User: Which surface of small ribosomal subunit protein bS6 does this antibody Fv cover?

Target: MRKYEMMVIIDPELKEEEIKNNIEKLKGIINKNEKGKIESIDEWGKRELAYEIKRKREGYYVIYYFESEPEILEDLKKELRLNKSFLRGLIVRR

Starting binder: VH: QITLKESGPTLVKPTQTLTLTCTVSGFSADGSLLHWIRQPPGKALEWLGVILGRNYKNYNAAFMSRLTITKDNSKNQVVLTMNNMDPVDTATYYCARFVLDVFALLYWGQGTLVTVSS VL: DIQMTQSPSSLSASVGDRVTITCKASQDIDQYLAWYQQKPGKAPKLLIYDADTRFTGVPDRFSGSGYGTDFTFTISSLQPEDIATYFCQQSQSYPYTFGQGTKLEIK

Predicted structure:
């Protein structure tokens, strides 16, 4: 397994419960079939964006530190692309 | 307005330790992705490392043994320390802010020249 | 580490010319590529992010394209103020790596 960081921006206008559900959804993908493992999650919370993303001026920032097999990254990228609750996501190898 | 400013310029002798301070304004250093990058004369930029608030750090493996990046949130500063300097480390050193909403190094300091010579 | 190979290393062109610069990544970086302009004695300035998206206020003569490993930066009609070095940068993997740059001069 390799070490990764994932930085996501979640729609800040979602209710707190929905934000938590999206955080857990990405955790579930990472942990799928024991092919990944969460090291830690850092919730930065609402931050002002440098410019608008999808007509938003703020974003809810979450950083995941995890290890996984490479195929987990494809699942994460798909979720980030298809789920509109995520304004932006970036996965970086450590 | 958002600004970053590196200390210097600096002359160091071989084997000495370099310390550079980047003072930021218009945003809080705490909670910002702040990077150090250098550019040797006539060469490509080299990424040195990143620090985020709460002690998240990542260093380029080529420099990891002698590189430390720290943050002083009370002064709104990020600090680069590099041990055992060598003439090949002569470069312009930049601090920069990575902005996740564009996934790029959007704001750069003006850069500071570090010269390593006897 | 992901190596970024940029071509050409220098280029001389006339005002009004179409200028094309390429960047090749040694590994798949999806769309996580940025293009910067650096004028002598100045810090780099972001032009293009996500391979093809102009940053706010960047003139529309600047464009980018590509996905995966092969990327292209274009100036559709070169202007006198475009004298600079241009370089790409990947943000898919640490360490972040940069192309060696293309020095653009005007005839």
């Amino acid at each position: 397994m390799r070490k990764y960081e994932m930085m996501v921006i979640i729609d800040p206008e979602l209710k707190e419960e929905e934000i938590k559900n999206n955080i857990e959804k990405l955790k579930g993908i990472i942990n799928k079939n024991e092919k990944g493992k969460i090291e830690s999650i850092d919730e930065w919370g609402k931050r002002e964006l440098a410019y608008e993303i999808k007509r938003k001026r703020e974003g809810y920032y979450v950083i995941y530190y995890f290890e996984s097999e490479p195929e987990i990254l494809e699942d994460l990228k798909k979720e980030l692309r298809l789920n509109k609750s995520f304004l932006r996501g970036l996965i970086v190898r450590r | 307005q958002i600004t970053l400013k590196e200390s210097g310029p600096t002359l160091v002798k071989p084997t000495q330790t370099l310390t550079l301070t980047c003072t930021v304004s218009g945003f809080s250093a705490d909670g910002s992705l702040l990077h150090w990058i250098r550019q040797p004369p006539g060469k490509a930029l080299e990424w040195l490392g990143v620090i985020l608030g709460r002690n998240y750090k990542n260093y380029n493996a080529a420099f990891m043994s002698r590189l430390t990046i720290t943050k002083d949130n009370s002064k709104n500063q990020v600090v680069l320390t590099m041990n055992n300097m060598d003439p090949v480390d002569t470069a312009t050193y930049y601090c920069a802010r990575f902005v996740l909403d564009v996934f790029a190094l959007l704001y750069w300091g003006q850069g500071t020249l570090v010269t390593v010579s006897s | 580490d992901i190596q970024m190979t940029q071509s050409p290393s220098s280029l001389s062109a006339s005002v009004g010319d179409r200028v094309t610069i390429t960047c090749k990544a040694s590994q798949d970086i999806d769309q996580y590529l940025a293009w910067y302009q650096q004028k002598p004695g100045k810090a780099p300035k972001l032009l293009i992010y996500d391979a093809d998206t102009r940053f706010t206020g960047v003139p529309d003569r600047f464009s980018g394209s590509g996905y995966g490993t092969d990327f292209t930066f274009t100036i559709s009609s070169l202007q006198p103020e475009d004298i600079a070095t241009y370089f790409c940068q990947q943000s898919q993997s640490y360490p972040y790596t940069f192309g060696q740059g293309t020095k653009l001069e005007i005839k």

Advisor: It covers a face of the target's beta sheet, including hydrophobic M7, I9, W44 and L90, and the loop carrying Y51. Heavy CDR3 lies across this surface, while light D30 and light D50 form salt bridges with target K77 and R88, respectively. All structures and binding outcomes here are computed predictions, not measurements. Numbering is sequential along each chain; binder residues are marked heavy or light, and the rest are the target's.

User: Does heavy R54->P + heavy D101->P + heavy F103->L weaken or strengthen the grip?

Advisor: Neither; the predicted grip is essentially unchanged, so the starting design stays. Heavy P101 adds contact with target I9, and its backbone hydrogen bond moves from Y51 to R88. Heavy L103 keeps R88 and L90 but leaves G89, and heavy P54 gives up a faint touch on W44.

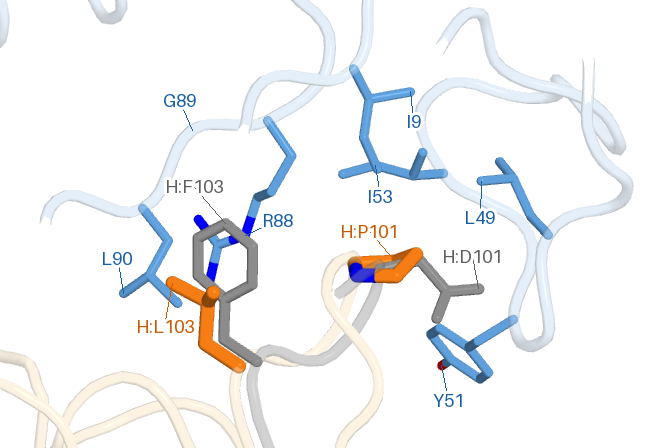
Heavy D101->P and heavy F103->L, old side chains gray and new ones orange, near target I9, Y51, R88 and L90 in blue. These views use one predicted model apiece and draw its polar contacts as dashes; the description keeps to bonds found in a majority of the models.

User: Will the target be bound less tightly after heavy G31->Y?

Advisor: No, it is predicted to be bound far more tightly. Glycine only grazes target R47, whereas tyrosine rests against both W44 and R47. A ring suits aromatic and cationic neighbours, which probably explains the gain, even though heavy Y56 loses its hydrogen bond to E5. This becomes the best design so far.

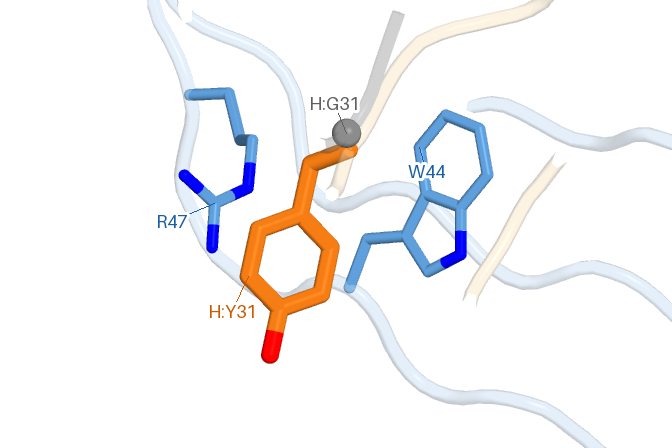
Heavy G31->Y beside target W44 and R47.

User: Does the heavy L52->I + heavy L100->I variant hold on more tightly?

Advisor: Seemingly yes, by prediction, and both changes carry forward. Heavy 52 goes from skimming target E5 and Y65 to leaning on W44. Heavy I100 keeps M7 and Y61 and adds I9 and W44. Isoleucine's branching may fit this hydrophobic face better, but neither change can be credited alone.

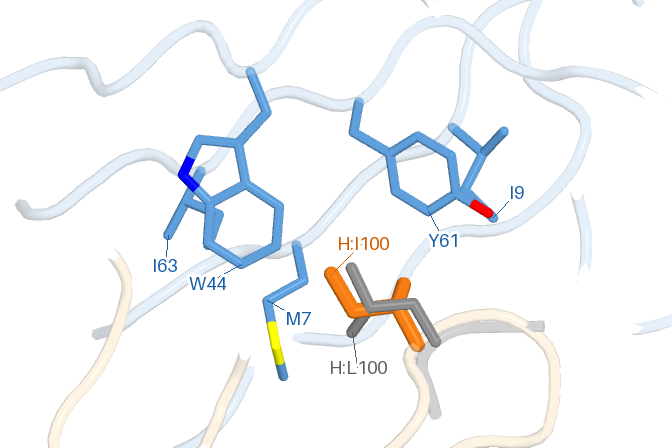
Heavy L100->I among target M7, I9, W44 and Y61.

User: Does heavy Y31->F + light D50->T loosen or tighten the grip?

Advisor: Neither; modelled binding is about the same, and the pair is dropped. Phenylalanine still meets target W44 and R47, suggesting the hydroxyl is dispensable. Light T50 loses the salt bridge to R88, with no evident net cost in this pairing.

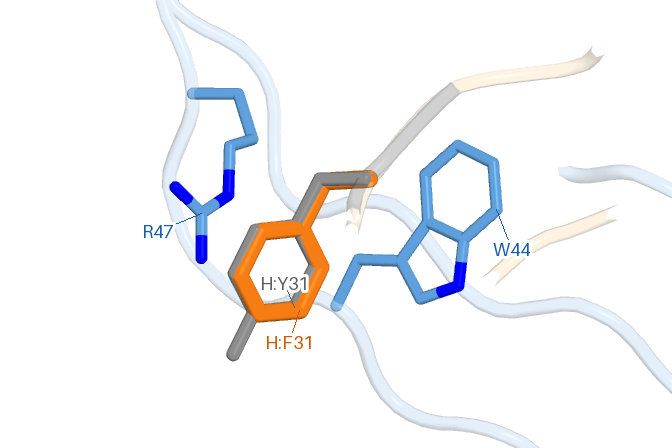
Heavy Y31->F beside target W44 and R47.

User: Will binding be weaker after heavy D101->M + light S91->Y?

Advisor: No, it is expected to be about equally tight, so neither is kept. Methionine reaches target I9 and R57 but gives up hydrogen bonds to A50, Y51 and Y61. Light Y91 settles against L90, which serine only brushed. New packing may offset the lost polar contacts.

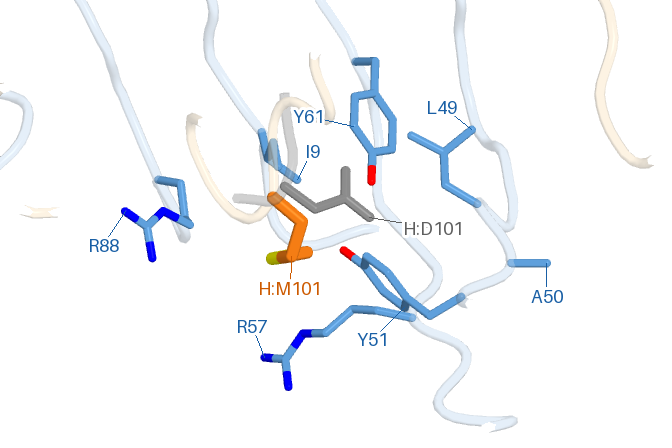
Heavy D101->M near target I9, Y51, R57 and Y61.

User: Does the heavy F103->N + light F55->L + light Q92->E variant hold the target more firmly?

Advisor: Yes, in the predictions, making it the best design so far. Light L55 contacts target Y51, which light F55 had ceased to hold, and light T56 joins it. Heavy N103 keeps L90 but releases R88 and G89, while light E92 retains the backbone hydrogen bond to R93. Packing around Y51 may help, though no change is isolated.

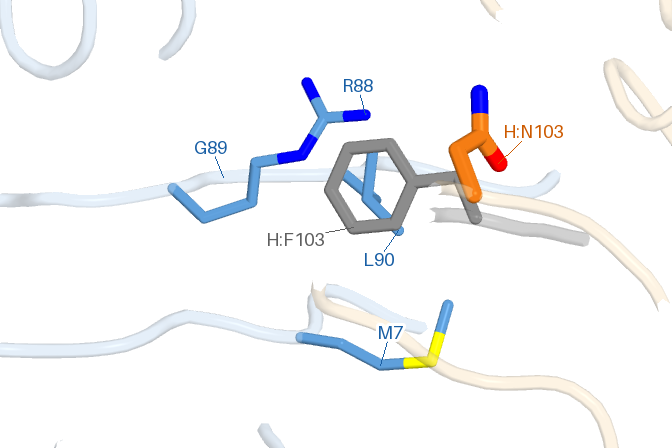
Heavy F103->N near target R88, G89 and L90.

User: Is the grip weakened or strengthened by heavy Y56->N + heavy N58->A + heavy F98->Y?

Advisor: Neither; the computed grip hardly moves, and these are set aside. Heavy N56 stays against target Y65 and replaces packing on R94 with a hydrogen bond. Heavy 58 remains marginal, and heavy Y98 loses the contact with L90.

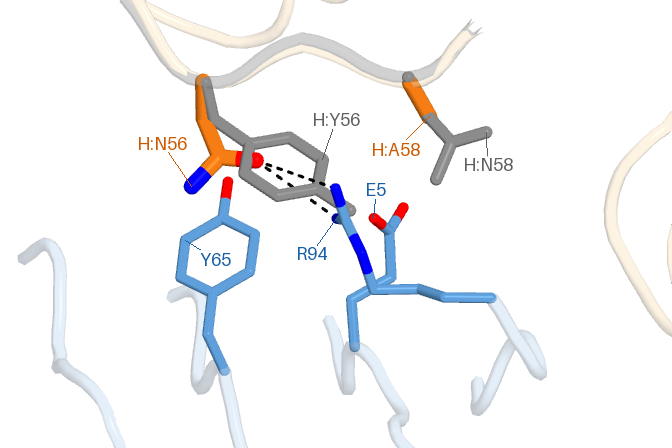
Heavy Y56->N and heavy N58->A near target E5, Y65 and R94.

User: Will the target be held less tightly after heavy Y56->N + heavy V99->D + light S91->L?

Advisor: Yes, less tightly as modelled, so none carries forward. Heavy N56 keeps target Y65 but loses R94, heavy 99 still only grazes A50, and light 91 loses its faint touch on V92. Heavy D101 also loses L49 and its hydrogen bond to Y61. A second nearby negative charge might unsettle that binder loop, but the cause is uncertain.

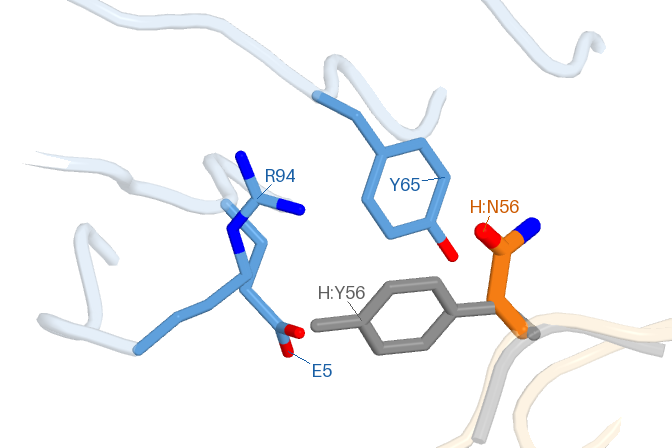
Heavy Y56->N near target E5, Y65 and R94.

User: Does the heavy Y31->W + light D50->Y variant hold on more tightly?

Advisor: Seemingly not; its predicted grip loosens, and it is discarded. Tryptophan still contacts target W44 and R47, while light Y50 loses the R88 salt bridge. That loss was tolerated with threonine, so bulk at either position may be responsible; the contacts do not settle it.

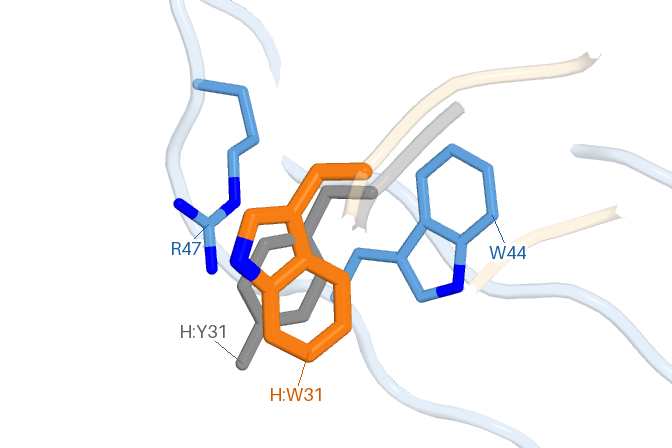
Heavy Y31->W beside target W44 and R47.

User: Does light S93->W + light Y96->V weaken or strengthen binding?

Advisor: Neither, according to the prediction, so the best design so far stands. Light W93 keeps target R93 and adds R2, light V96 loses a slight touch on V92, and light E92 gains a salt bridge to R93. The added contacts bring no clear benefit.

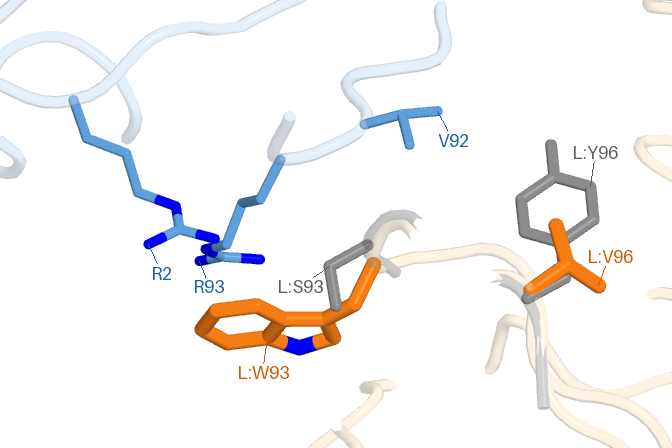
Light S93->W and light Y96->V near target R2, V92 and R93.

User: Will the target be bound less tightly after heavy D101->F?

Advisor: No, about equally tightly in the model, and aspartate stays. Phenylalanine trades hydrogen bonds to target A50 and Y61 for packing against I9, I53 and R88, keeping L49 and the backbone bond to R88. This spot apparently accepts either polar or hydrophobic contacts.

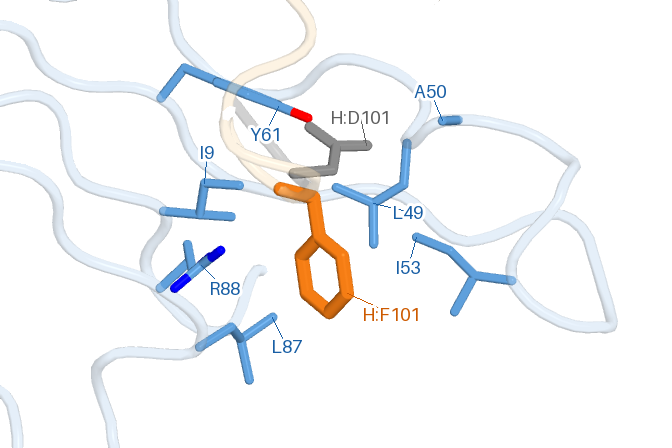
Heavy D101->F among target I9, L49, I53 and R88.

User: Does the heavy Y31->E variant grip more tightly?

Advisor: Seemingly not; the computed hold weakens, so tyrosine stays. Glutamate forms a salt bridge with target R47 but abandons W44. This single change suggests that pairing charges cannot replace a ring lying against both residues.

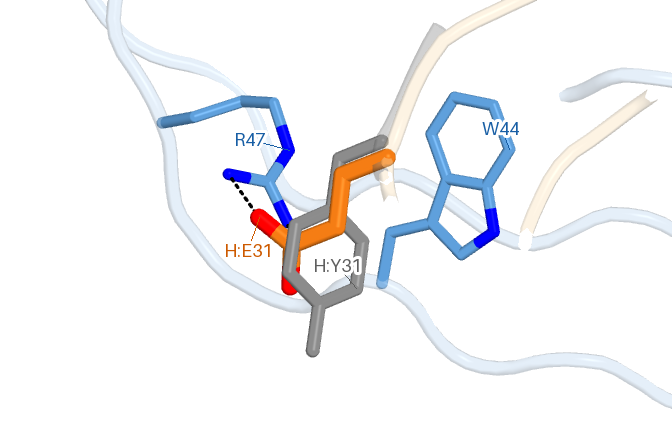
Heavy Y31->E beside target W44 and R47.

User: Does heavy I100->W + heavy V102->Q weaken or strengthen the hold?

Advisor: It weakens the predicted hold and is not kept. Tryptophan retains target M7, I9 and Y61 and spreads to V8, W44, V62 and I63, but leaves L90. Glutamine touches Y51 as valine did. The large ring may crowd the sheet, or the polar amide may suit Y51 less well.

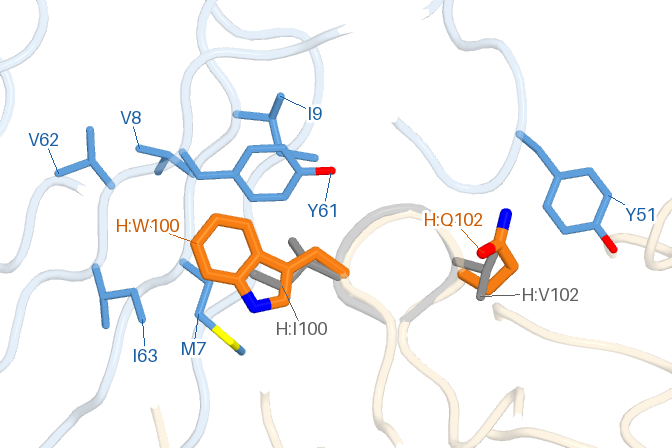
Heavy I100->W and heavy V102->Q near target M7, I9, Y51, Y61 and I63.

User: Will binding be looser after heavy Y56->N + heavy D101->P + light L55->F?

Advisor: No, it is expected to stay similar, and nothing is adopted. Heavy N56 hydrogen-bonds to target Y65 but loses R94. Proline exchanges L49 and the bonds to A50 and Y61 for contact with I9, Y51 and I53. Light 55 meets Y51 either way.

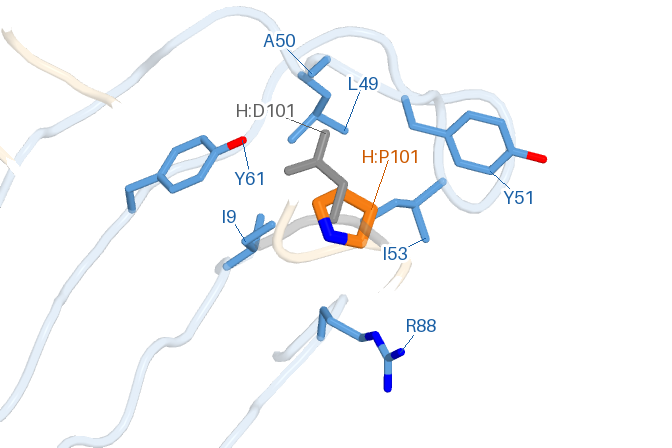
Heavy D101->P near target I9, Y51, I53 and R88.

User: Does the heavy D101->V + heavy L106->D variant hold on more tightly?

Advisor: Seemingly yes; predicted binding improves, and both changes are kept. Valine gives up hydrogen bonds to target A50 and Y61 and nestles against L49, Y51 and I53. Heavy D106 touches and hydrogen-bonds to Y51, which leucine scarcely reached, and heavy V99 gains A50 and Y51. Enclosing this target loop plausibly helps, but other nonpolar residues at heavy 101 brought no gain, so valine cannot take sole credit.

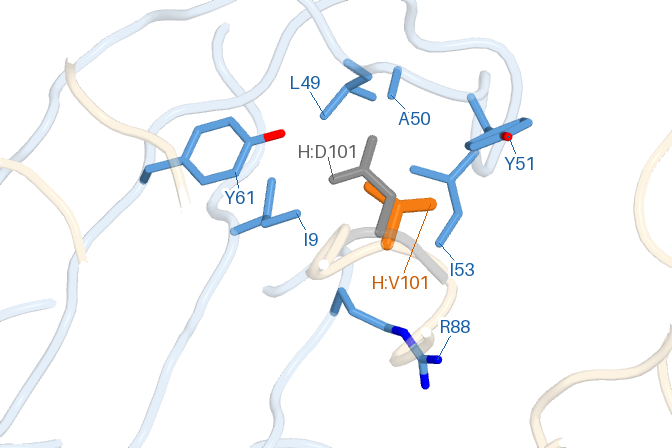
Heavy D101->V among target L49, Y51, I53 and R88.

User: Which design is best overall?

Advisor: That one, predicted to bind far more tightly than the start. It carries heavy G31->Y + heavy L52->I + heavy L100->I + heavy D101->V + heavy F103->N + heavy L106->D + light F55->L + light Q92->E.

Final binder: VH: QITLKESGPTLVKPTQTLTLTCTVSGFSADYSLLHWIRQPPGKALEWLGVIIGRNYKNYNAAFMSRLTITKDNSKNQVVLTMNNMDPVDTATYYCARFVIVVNALDYWGQGTLVTVSS VL: DIQMTQSPSSLSASVGDRVTITCKASQDIDQYLAWYQQKPGKAPKLLIYDADTRLTGVPDRFSGSGYGTDFTFTISSLQPEDIATYFCQQSESYPYTFGQGTKLEIK

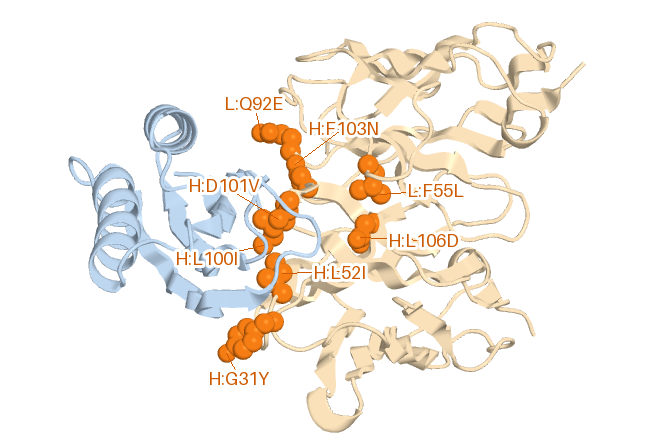
The final complex, with the target pale blue, the binder pale orange and side chains that differ from the start as orange spheres.

User: What does this target want from a binder?

Advisor: The predictions most clearly favor tyrosine, or probably phenylalanine, at heavy 31 against target W44 and R47. They also favor medium-sized hydrophobic residues on the sheet, with heavy I52 on W44 and heavy I100 on M7, I9, Y61 and L90. Around target Y51, the favored arrangement combines valines at heavy 99, 101 and 102, light L55 and a hydrogen bond from heavy D106, although heavy 101 tolerates varied side chains. Backbone hydrogen bonds to R88 and R93 and light-chain salt bridges to K77 and R88 complete the interface.

The predictions disfavor glutamate at heavy 31. Less certainly, because they came in combinations, they argue against tryptophan at heavy 31 or 100, aspartate at heavy 99, glutamine at heavy 102, tyrosine at light 50 and leucine at light 91. Extra contacts alone do not ensure tighter predicted binding.